# Designing a minibinder against a DUF6924 protein

Our target is a DUF6924 domain-containing protein from Aliiroseovarius, and the sequence we use may be just one domain of it.

Target sequence: MEDTTPFVRTDFSDSSKWKALLEEVSTENEMGFRAFVEPISDSRFDSADPVDVAHEYADAVVVFVVDVHTIQTGEVLCLNGEAPTEQIRAKAKDLWVVENNLSIGNLLFDELVEQVGEDGVLQSLEL

We start from a 75-residue minibinder that lays two helices against it.

Starting binder: MEYTEEELEEAIEILKMLRIIIMFEYQIYREEKYSGKSDEAETGFKDKSEIEILAKIVREEEEALKEELKEVKKQ

Predicted structure:
Amino acid sequence: MEDTTPFVRTDFSDSSKWKALLEEVSTENEMGFRAFVEPISDSRFDSADPVDVAHEYADAVVVFVVDVHTIQTGEVLCLNGEAPTEQIRAKAKDLWVVENNLSIGNLLFDELVEQVGEDGVLQSLEL
Amino acid sequence: MEYTEEELEEAIEILKMLRIIIMFEYQIYREEKYSGKSDEAETGFKDKSEIEILAKIVREEEEALKEELKEVKKQ
């Protein structure tokens, strides 16, 4: 509960892509880093507003949402748990950067916002 | 005595390396807690709050040195 980073499915159109994304974010990369997420695939969240989803996980520093955009692009929605209208996108391969740094307070959400491109997708982390 | 530009740059690099090390400690903490994978958890026994405190200290010191570097570069 306390150390849980929710990884919440809101698009139920493609179970194979959902599973592949979950596997990708949960698998160590060549540097040995992975994201630590709690997968939530509950049909009550089908097409849910991501802000409403984040409010159900108010204890989380960040909430990840896998929506139709994610299924189409591989870009996961990341919502600031304290202020869920503050949001970024991150590629599945980079989700460990978001989860690890926010979970230990190595960065703040606003600092990640500064690292997104014009499309709102995390480009590179500057430490 | 004030630090030189080069000394500040080196200190900032050291702090960046420490932040990476702290991220590895987080990986060890999570592997111990969720996978039961590591009996060596006995060697990486940091609760999450200790990791968070270390990360906070290092981040704040790095920011302070970056600000000092900006001031030195104005001279």
């Amino acid at each position: 509960m306390e150390d849980t980073t929710p990884f919440v499915r809101t698009d139920f159109s493609d179970s194979s892509k959902w599973k592949a994304l979950l596997e990708e974010v949960s698998t160590e990369n060549e540097m040995g880093f992975r994201a630590f997420v709690e997968p939530i695939s509950d049909s009550r969240f089908d097409s849910a507003d991501p802000v409403d989803v984040a409010h159900e996980y108010a204890d989380a520093v960040v909430v990840f949402v896998v929506d139709v955009h994610t299924i189409q692009t591989g870009e996961v929605l990341c919502l600031n748990g304290e202020a869920p209208t503050e949001q970024i996108r991150a590629k599945a391969k980079d989700l460990w950067v978001v989860e690890n740094n926010l979970s230990i307070g190595n960065l703040l959400f606003d600092e990640l916002v500064e690292q997104v491109g014009e499309d709102g997708v995390l480009q590179s982390l500057e430490l | 005595m004030e630090y030189t530009e080069e000394e500040l740059e080196e200190a900032i690099e050291i702090l960046k390396m420490l932040r990476i090390i702290i991220m590895f400690e987080y990986q060890i903490y999570r592997e111990e807690k969720y996978s039961g994978k590591s009996d060596e958890a006995e060697t990486g026994f940091k609760d999450k709050s200790e990791i968070e405190i270390l990360a906070k200290i290092v981040r704040e010191e790095e920011e302070a040195l970056k600000e000092e570097l900006k001031e030195v570069k104005k001279q």

The site on the target runs along a helical stretch from W96 to I104 and on through a loop to E111. Beside it lie D3, the E28 to F36 segment and the terminal L127.

Every structure and outcome here comes from prediction, not measurement, so real binding may differ. Each variant mutates the binder and is compared with the template, the best design so far.

## 1. R59H

We begin on helix 2, where R59 hydrogen-bonds to the backbone of target G105. Histidine is predicted to be tolerated, and the template stays. H59 touches target N106 and hydrogen-bonds to E111, while binder R19 loses its bond to the target's N106 backbone. The gains and losses seem to cancel.

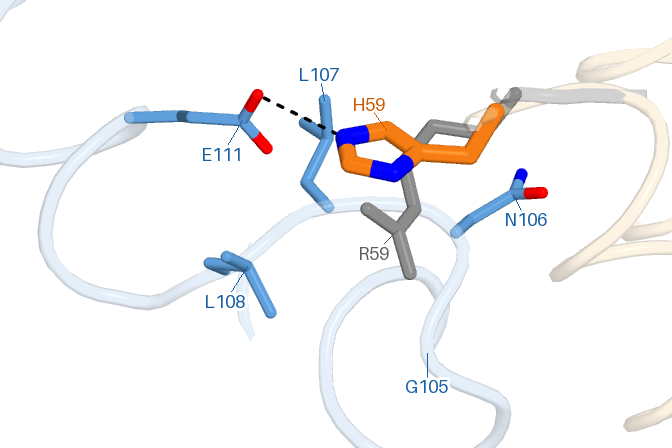
R59H near target G105, N106 and E111, with the old side chain gray, the new one orange and target residues blue. Here and below, any dashes link polar atoms that lie close in one sampled model; the description keeps to bonds found in a majority of the models.

## 2. K16V and R59Y

Next, K16V changes a helix 1 residue resting against target L127, and R59Y replaces the partner of target G105. The pair gives a predicted loss. V16 still touches L127, and Y59 meets target L107 and E111. Binder R19 again loses its bond to N106, but that was tolerated before, so the contacts offer no clear explanation.

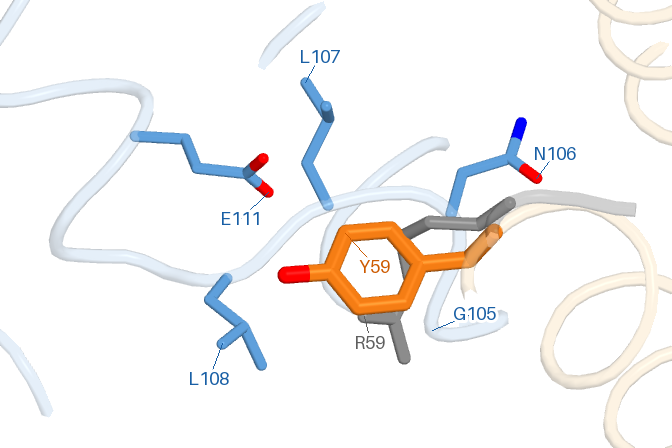
R59Y beside target G105 through L108 and E111.

## 3. M23D and Y26R

On helix 1, M23 lies against target F33, W96 and N101. Y26 contacts target N100, S103 and I104, hydrogen-bonding to S103. With M23D and Y26R, the binder is less likely to bind, by the model, and cannot be placed reliably. Burying charges against a largely nonpolar surface is probably costly, though we cannot separate the two mutations.

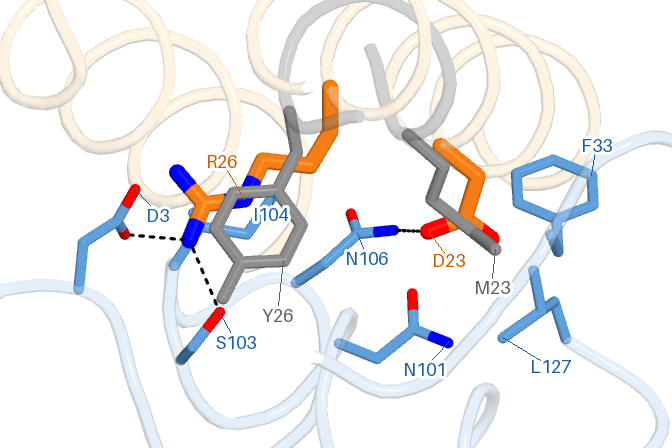
M23D and Y26R with target F33, N101, S103 and I104.

## 4. R30L and A55N

Binder R30 forms a salt bridge with target E99, hydrogen-bonds to the D3 backbone and leans on F36. Binder A55 only grazes target I104 through N106. Combining R30L and A55N is predicted to be damaging, and the binding arrangement becomes uncertain. Leucine cannot supply arginine's polar bonds, and asparagine may be crowded; either could matter.

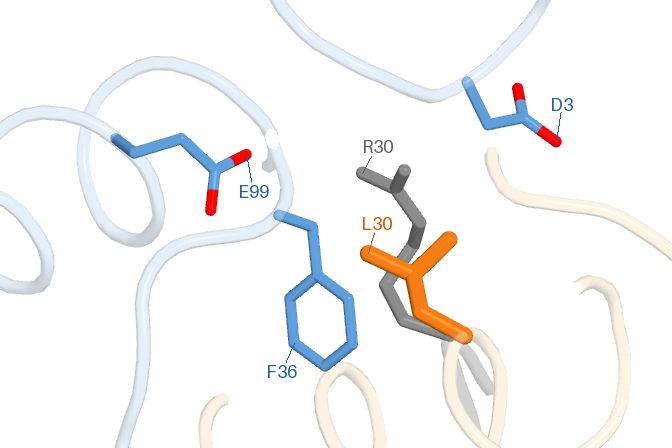
R30L with target D3, F36 and E99.

## 5. Y26K and R59G

Now Y26K replaces the ring beside target N100, S103 and I104, and R59G removes the side chain reaching target G105. The result is a predicted loss, without a dependable picture of the complex. Lysine lacks the ring's flat surface, and glycine may also loosen helix 2.

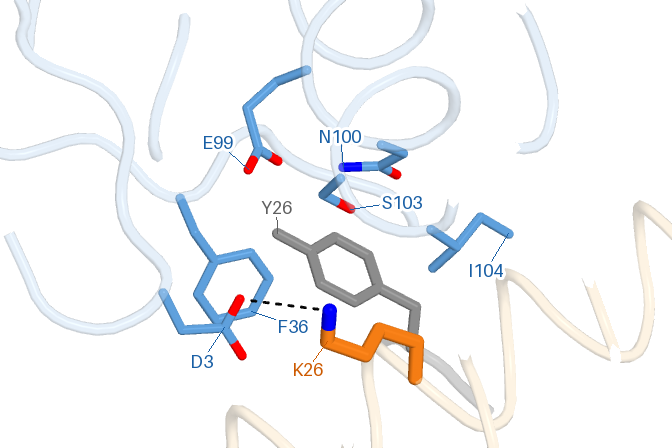
Y26K near target N100, S103 and I104.

## 6. Y26T and R59S

The same positions, facing target N100 to I104 and G105, take small polar residues in Y26T and R59S. By the model, this variant is less likely to bind, and its placement is unresolved. Both side chains may be too short to reach their former partners.

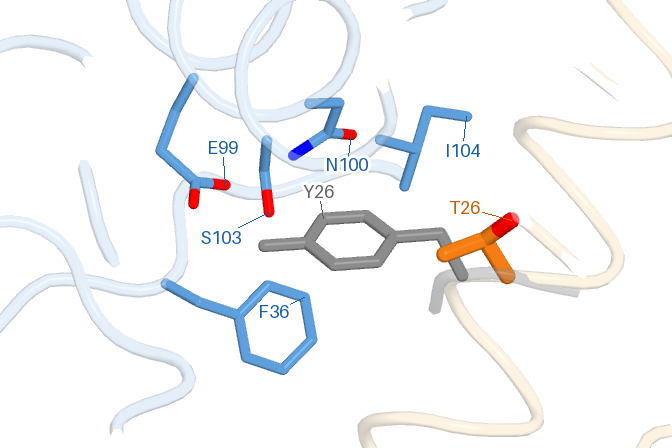
Y26T with target E99, N100, S103 and I104.

## 7. E52G

E52, on helix 2, sits against target I104. Removing its side chain is predicted to be tolerated, and we keep the template. G52 merely brushes I104. The salt bridge from binder R30 to target E99 disappears, as does the bond from binder K48 to target S103. Apparently none of these contacts is essential here.

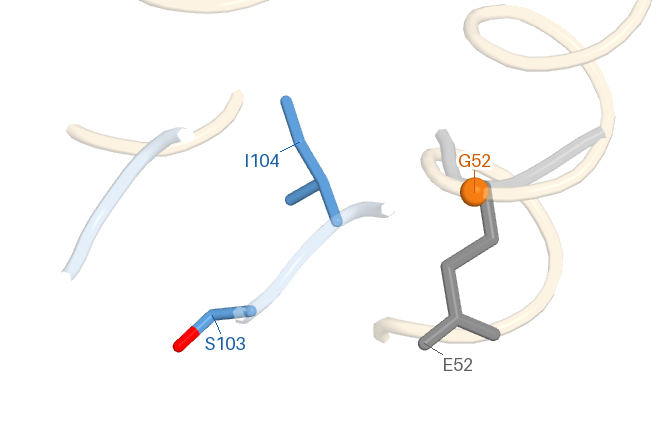
E52G next to target S103 and I104.

## 8. Y26F

Y26F removes just the hydroxyl from the tyrosine that hydrogen-bonds to target S103 and contacts N100 and I104. We get a large predicted gain, and this becomes the template. F26 keeps the ring's contacts without the hydrogen bond, and binder Q27 now touches target G32.

Why might losing a bond help? A buried hydroxyl must give up its water, and its new bond may not repay that cost. A plain ring seems to suit this spot, which also fits the losses in variants carrying arginine, lysine or threonine here.

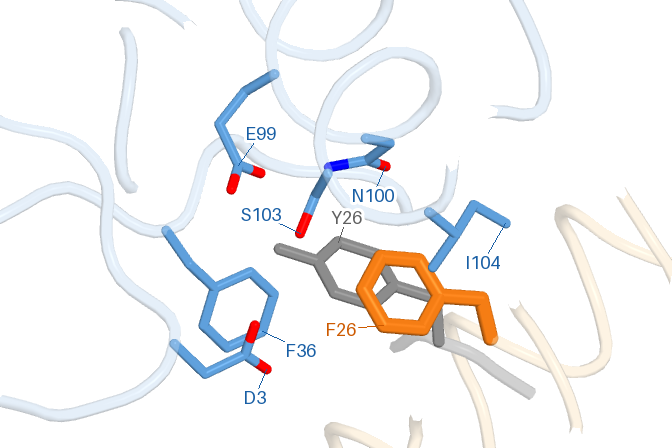
Y26F among target F36, N100, S103 and I104.

## 9. Q27N and R30Q

In the template, Q27 touches target G32 and F33 and hydrogen-bonds to the G32 backbone, while R30 forms salt bridges with target D3 and E99. Together, Q27N and R30Q are predicted to be severely damaging. N27 finds hydrogen bonds to target N100 and the R34 backbone. Q30 keeps its bond to the D3 backbone but has no salt bridges, and binder K48 loses its own to D3. Lost charge pairing is a plausible cause.

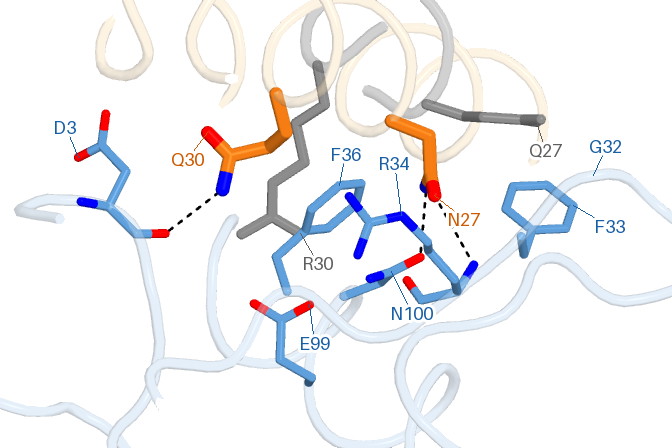
Q27N and R30Q with target D3, G32, F33, R34, E99 and N100.

## 10. Q27L and I51W

Q27L replaces the glutamine beside target G32 and F33, and I51W enlarges a helix 2 residue touching target I104. This pair is predicted to be advantageous, and both mutations enter the template.

L27 settles against target F33, W96 and N100, while W51 stays on I104. Binder R30 adds a hydrogen bond to N100, and binder I22 and M23 reach target N106 and L127, respectively. Better burial of nonpolar surface is a likely reason, but neither mutation can take the credit alone.

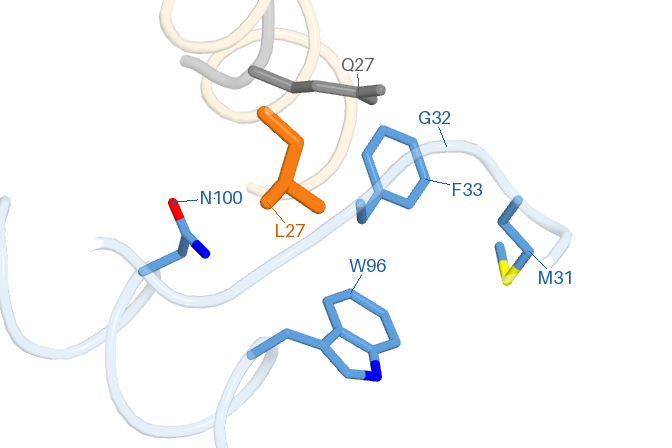
Q27L with target G32, F33, W96 and N100.

## 11. L27N and E31D

L27N makes the residue against target F33, W96 and N100 polar. E31D shortens an acid that pairs with target R34 and lies near the like-charged E28. The predicted loss is large. N27 hydrogen-bonds to N100 and touches target F36, but leaves F33 and W96. D31 keeps both charge relationships, while binder R19 loses target E111 and L127. Giving up leucine's aromatic neighbors is a likely contributor.

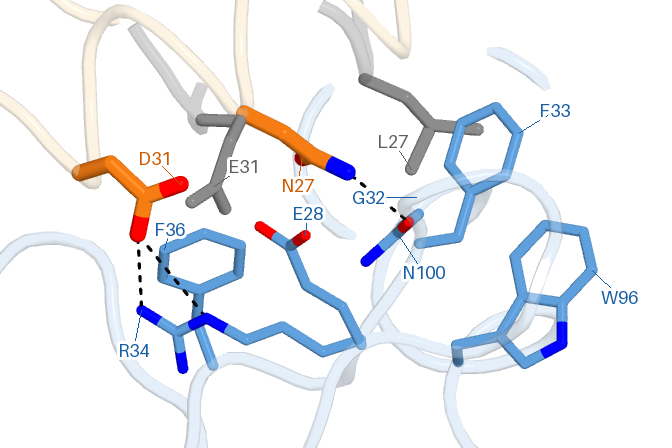
L27N and E31D near target E28, F33, R34, W96 and N100.

## 12. R30Q

Here R30Q stands alone, replacing the arginine that bonds to target D3, E99 and N100 and touches F36. This variant is far less likely to bind, by the model. Q30 retains only F36, and binder K48 loses its hydrogen bond to target S103. Binder K33 gains a salt bridge to D3 without rescuing the design. This acidic spot seems to need a long, positive side chain at position 30.

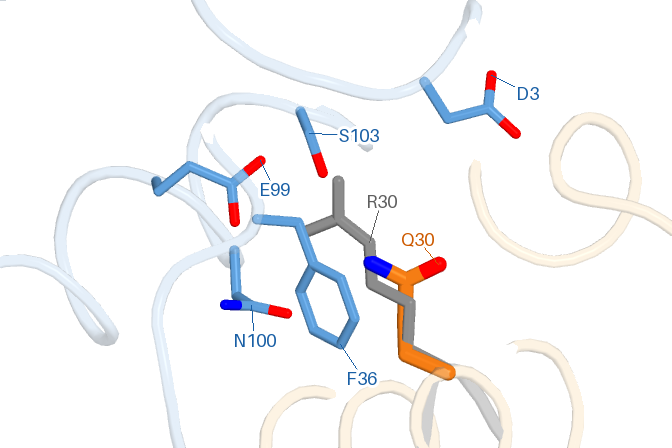
R30Q with target D3, F36, E99 and N100.

## 13. I20M

I20, on helix 1, touches target L127. Methionine makes little predicted difference, so isoleucine stays. M20 keeps the contact, suggesting that either hydrophobic side chain can serve.

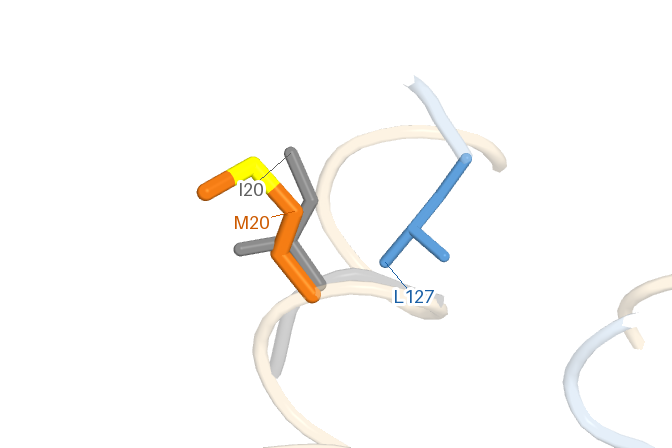
I20M beside target L127.

## 14. R30Q and A64K

R30Q again replaces the partner of target D3, E99 and N100, now alongside A64K, at a position with no lasting target contact. The model predicts a heavy loss. Q30 holds only target F36, and K64 finds no stable partner. This mirrors R30Q alone, so a positive charge added at this position apparently cannot compensate.

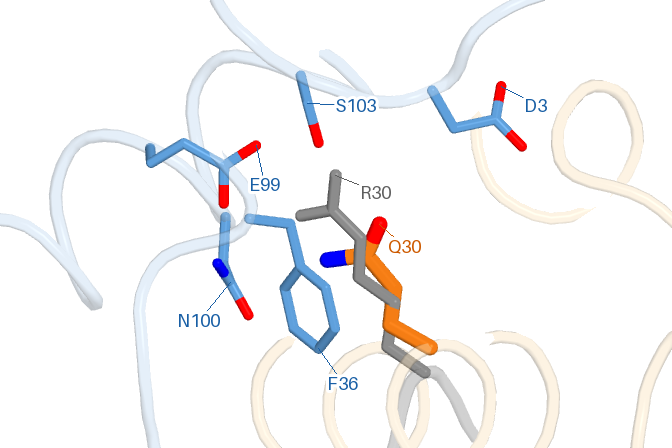
R30Q amid target D3, F36, E99, N100 and S103.

## 15. R30T

R30T puts a short, branched residue where arginine reaches target D3, F36, E99 and N100. It is predicted to be strongly damaging. T30 touches only F36, and binder K48 loses its salt bridge to D3. Threonine's hydroxyl presumably offers neither the reach nor the charge required.

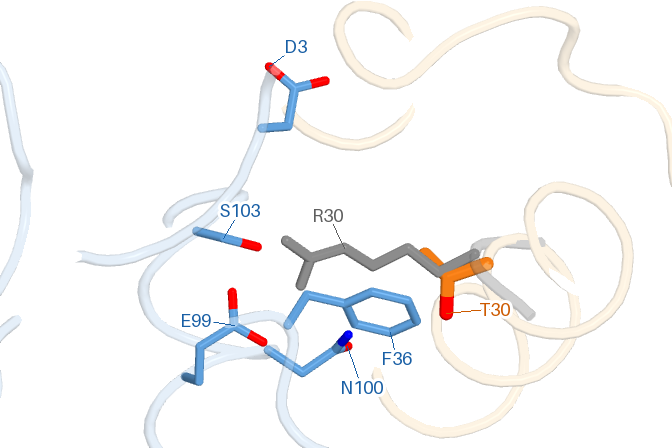
R30T facing target D3, F36, E99 and N100.

## 16. K37S

K37 sits in a binder loop and makes no sustained contact with the target. Serine is predicted to be tolerated, leaving the template unchanged. S37 also stays clear, as we might expect outside the interface. Binder Y34 gains a hydrogen bond to the target's D3 backbone, with no evident benefit.

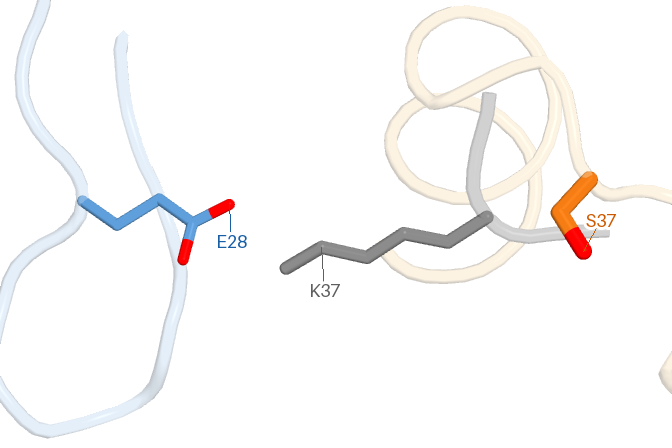
K37S shown with target E28.

## 17. F24K and L27N

Binder F24 and L27 both lie against target F33, and L27 also meets W96 and N100. Introducing F24K and L27N brings a predicted loss. K24 keeps F33 and hydrogen-bonds to the target's G32 backbone. N27 bonds to N100 but again leaves F33 and W96, and binder R19 loses target E111. New hydrogen bonds seem a poor trade for nonpolar contact here, although asparagine is never tested alone.

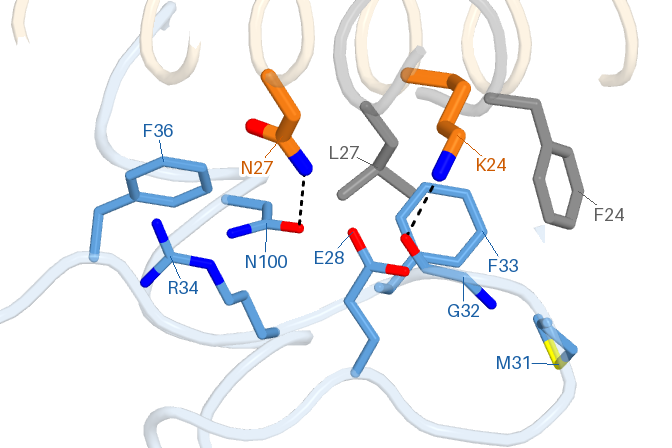
F24K and L27N near target G32, F33, F36 and N100.

## 18. R30V

R30V places a small hydrophobic residue where arginine links target D3, E99 and N100 beside F36. By the model, binding becomes much less likely, and no reliable arrangement emerges. Valine probably leaves those acids unpaired, in keeping with the other replacements at this position.

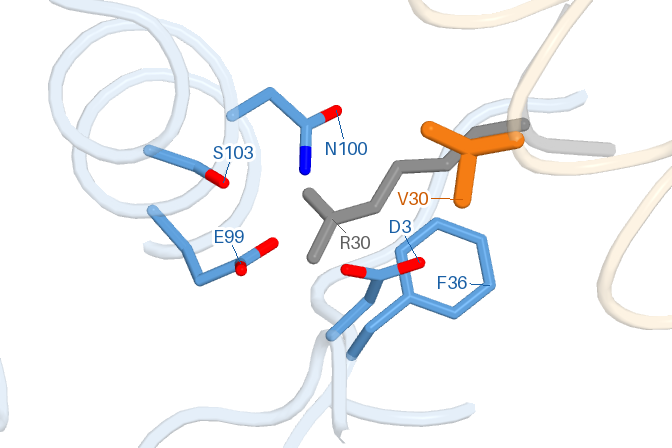
R30V with target D3, F36, E99 and N100.

## 19. A55T

In the template, A55 on helix 2 nestles against target I104 and N106. The modest enlargement to threonine gives a large predicted loss. T55 keeps N106 but loses I104, and binder R19 loses target E111 and L127. The space may be too tight for a bigger, polar residue, which would also fit the variant containing A55N.

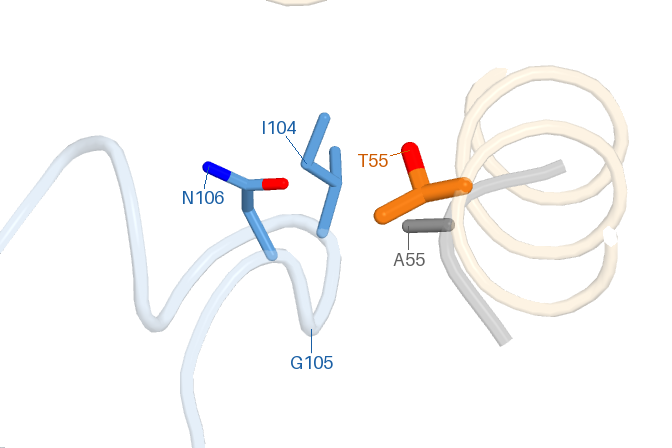
A55T against target I104, G105 and N106.

## What this target wants from a binder

The best design is variant 10, carrying Y26F, Q27L and I51W. It is far more likely to bind than the start, by the model, and its interface is confidently predicted.

Final binder: MEYTEEELEEAIEILKMLRIIIMFEFLIYREEKYSGKSDEAETGFKDKSEWEILAKIVREEEEALKEELKEVKKQ

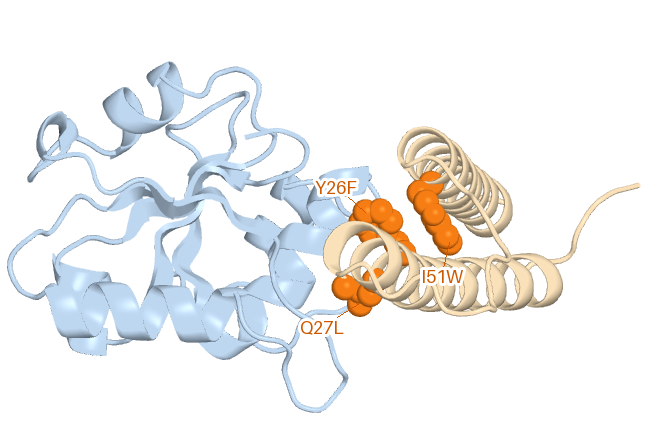
The final complex, with the target pale blue, the binder pale orange and side chains that differ from the start as orange spheres.

The predictions favor a nonpolar center on helix 1. Position 26 prefers phenylalanine against target N100 and I104, the clearest gain from a single mutation. Leucine at 27 covers target F33 and W96, with binder M23 and F24 alongside. It arrives together with W51, so their shares remain unknown.

Next to this center, position 30 wants arginine, pairing with target D3 and E99 and hydrogen-bonding to N100. On helix 2, alanine at 55 is favored against target I104 and N106. Binder R19 and K48 add salt bridges to target E111 and D3, respectively, though neither is mutated directly. There is predicted freedom for methionine at 20, serine at 37, glycine at 52 and histidine at 59.

The predictions argue against neutral residues at 30 and added bulk at 55. They also disfavor polar or charged replacements in the nonpolar center, even when these make new hydrogen bonds, although that evidence comes from paired mutations.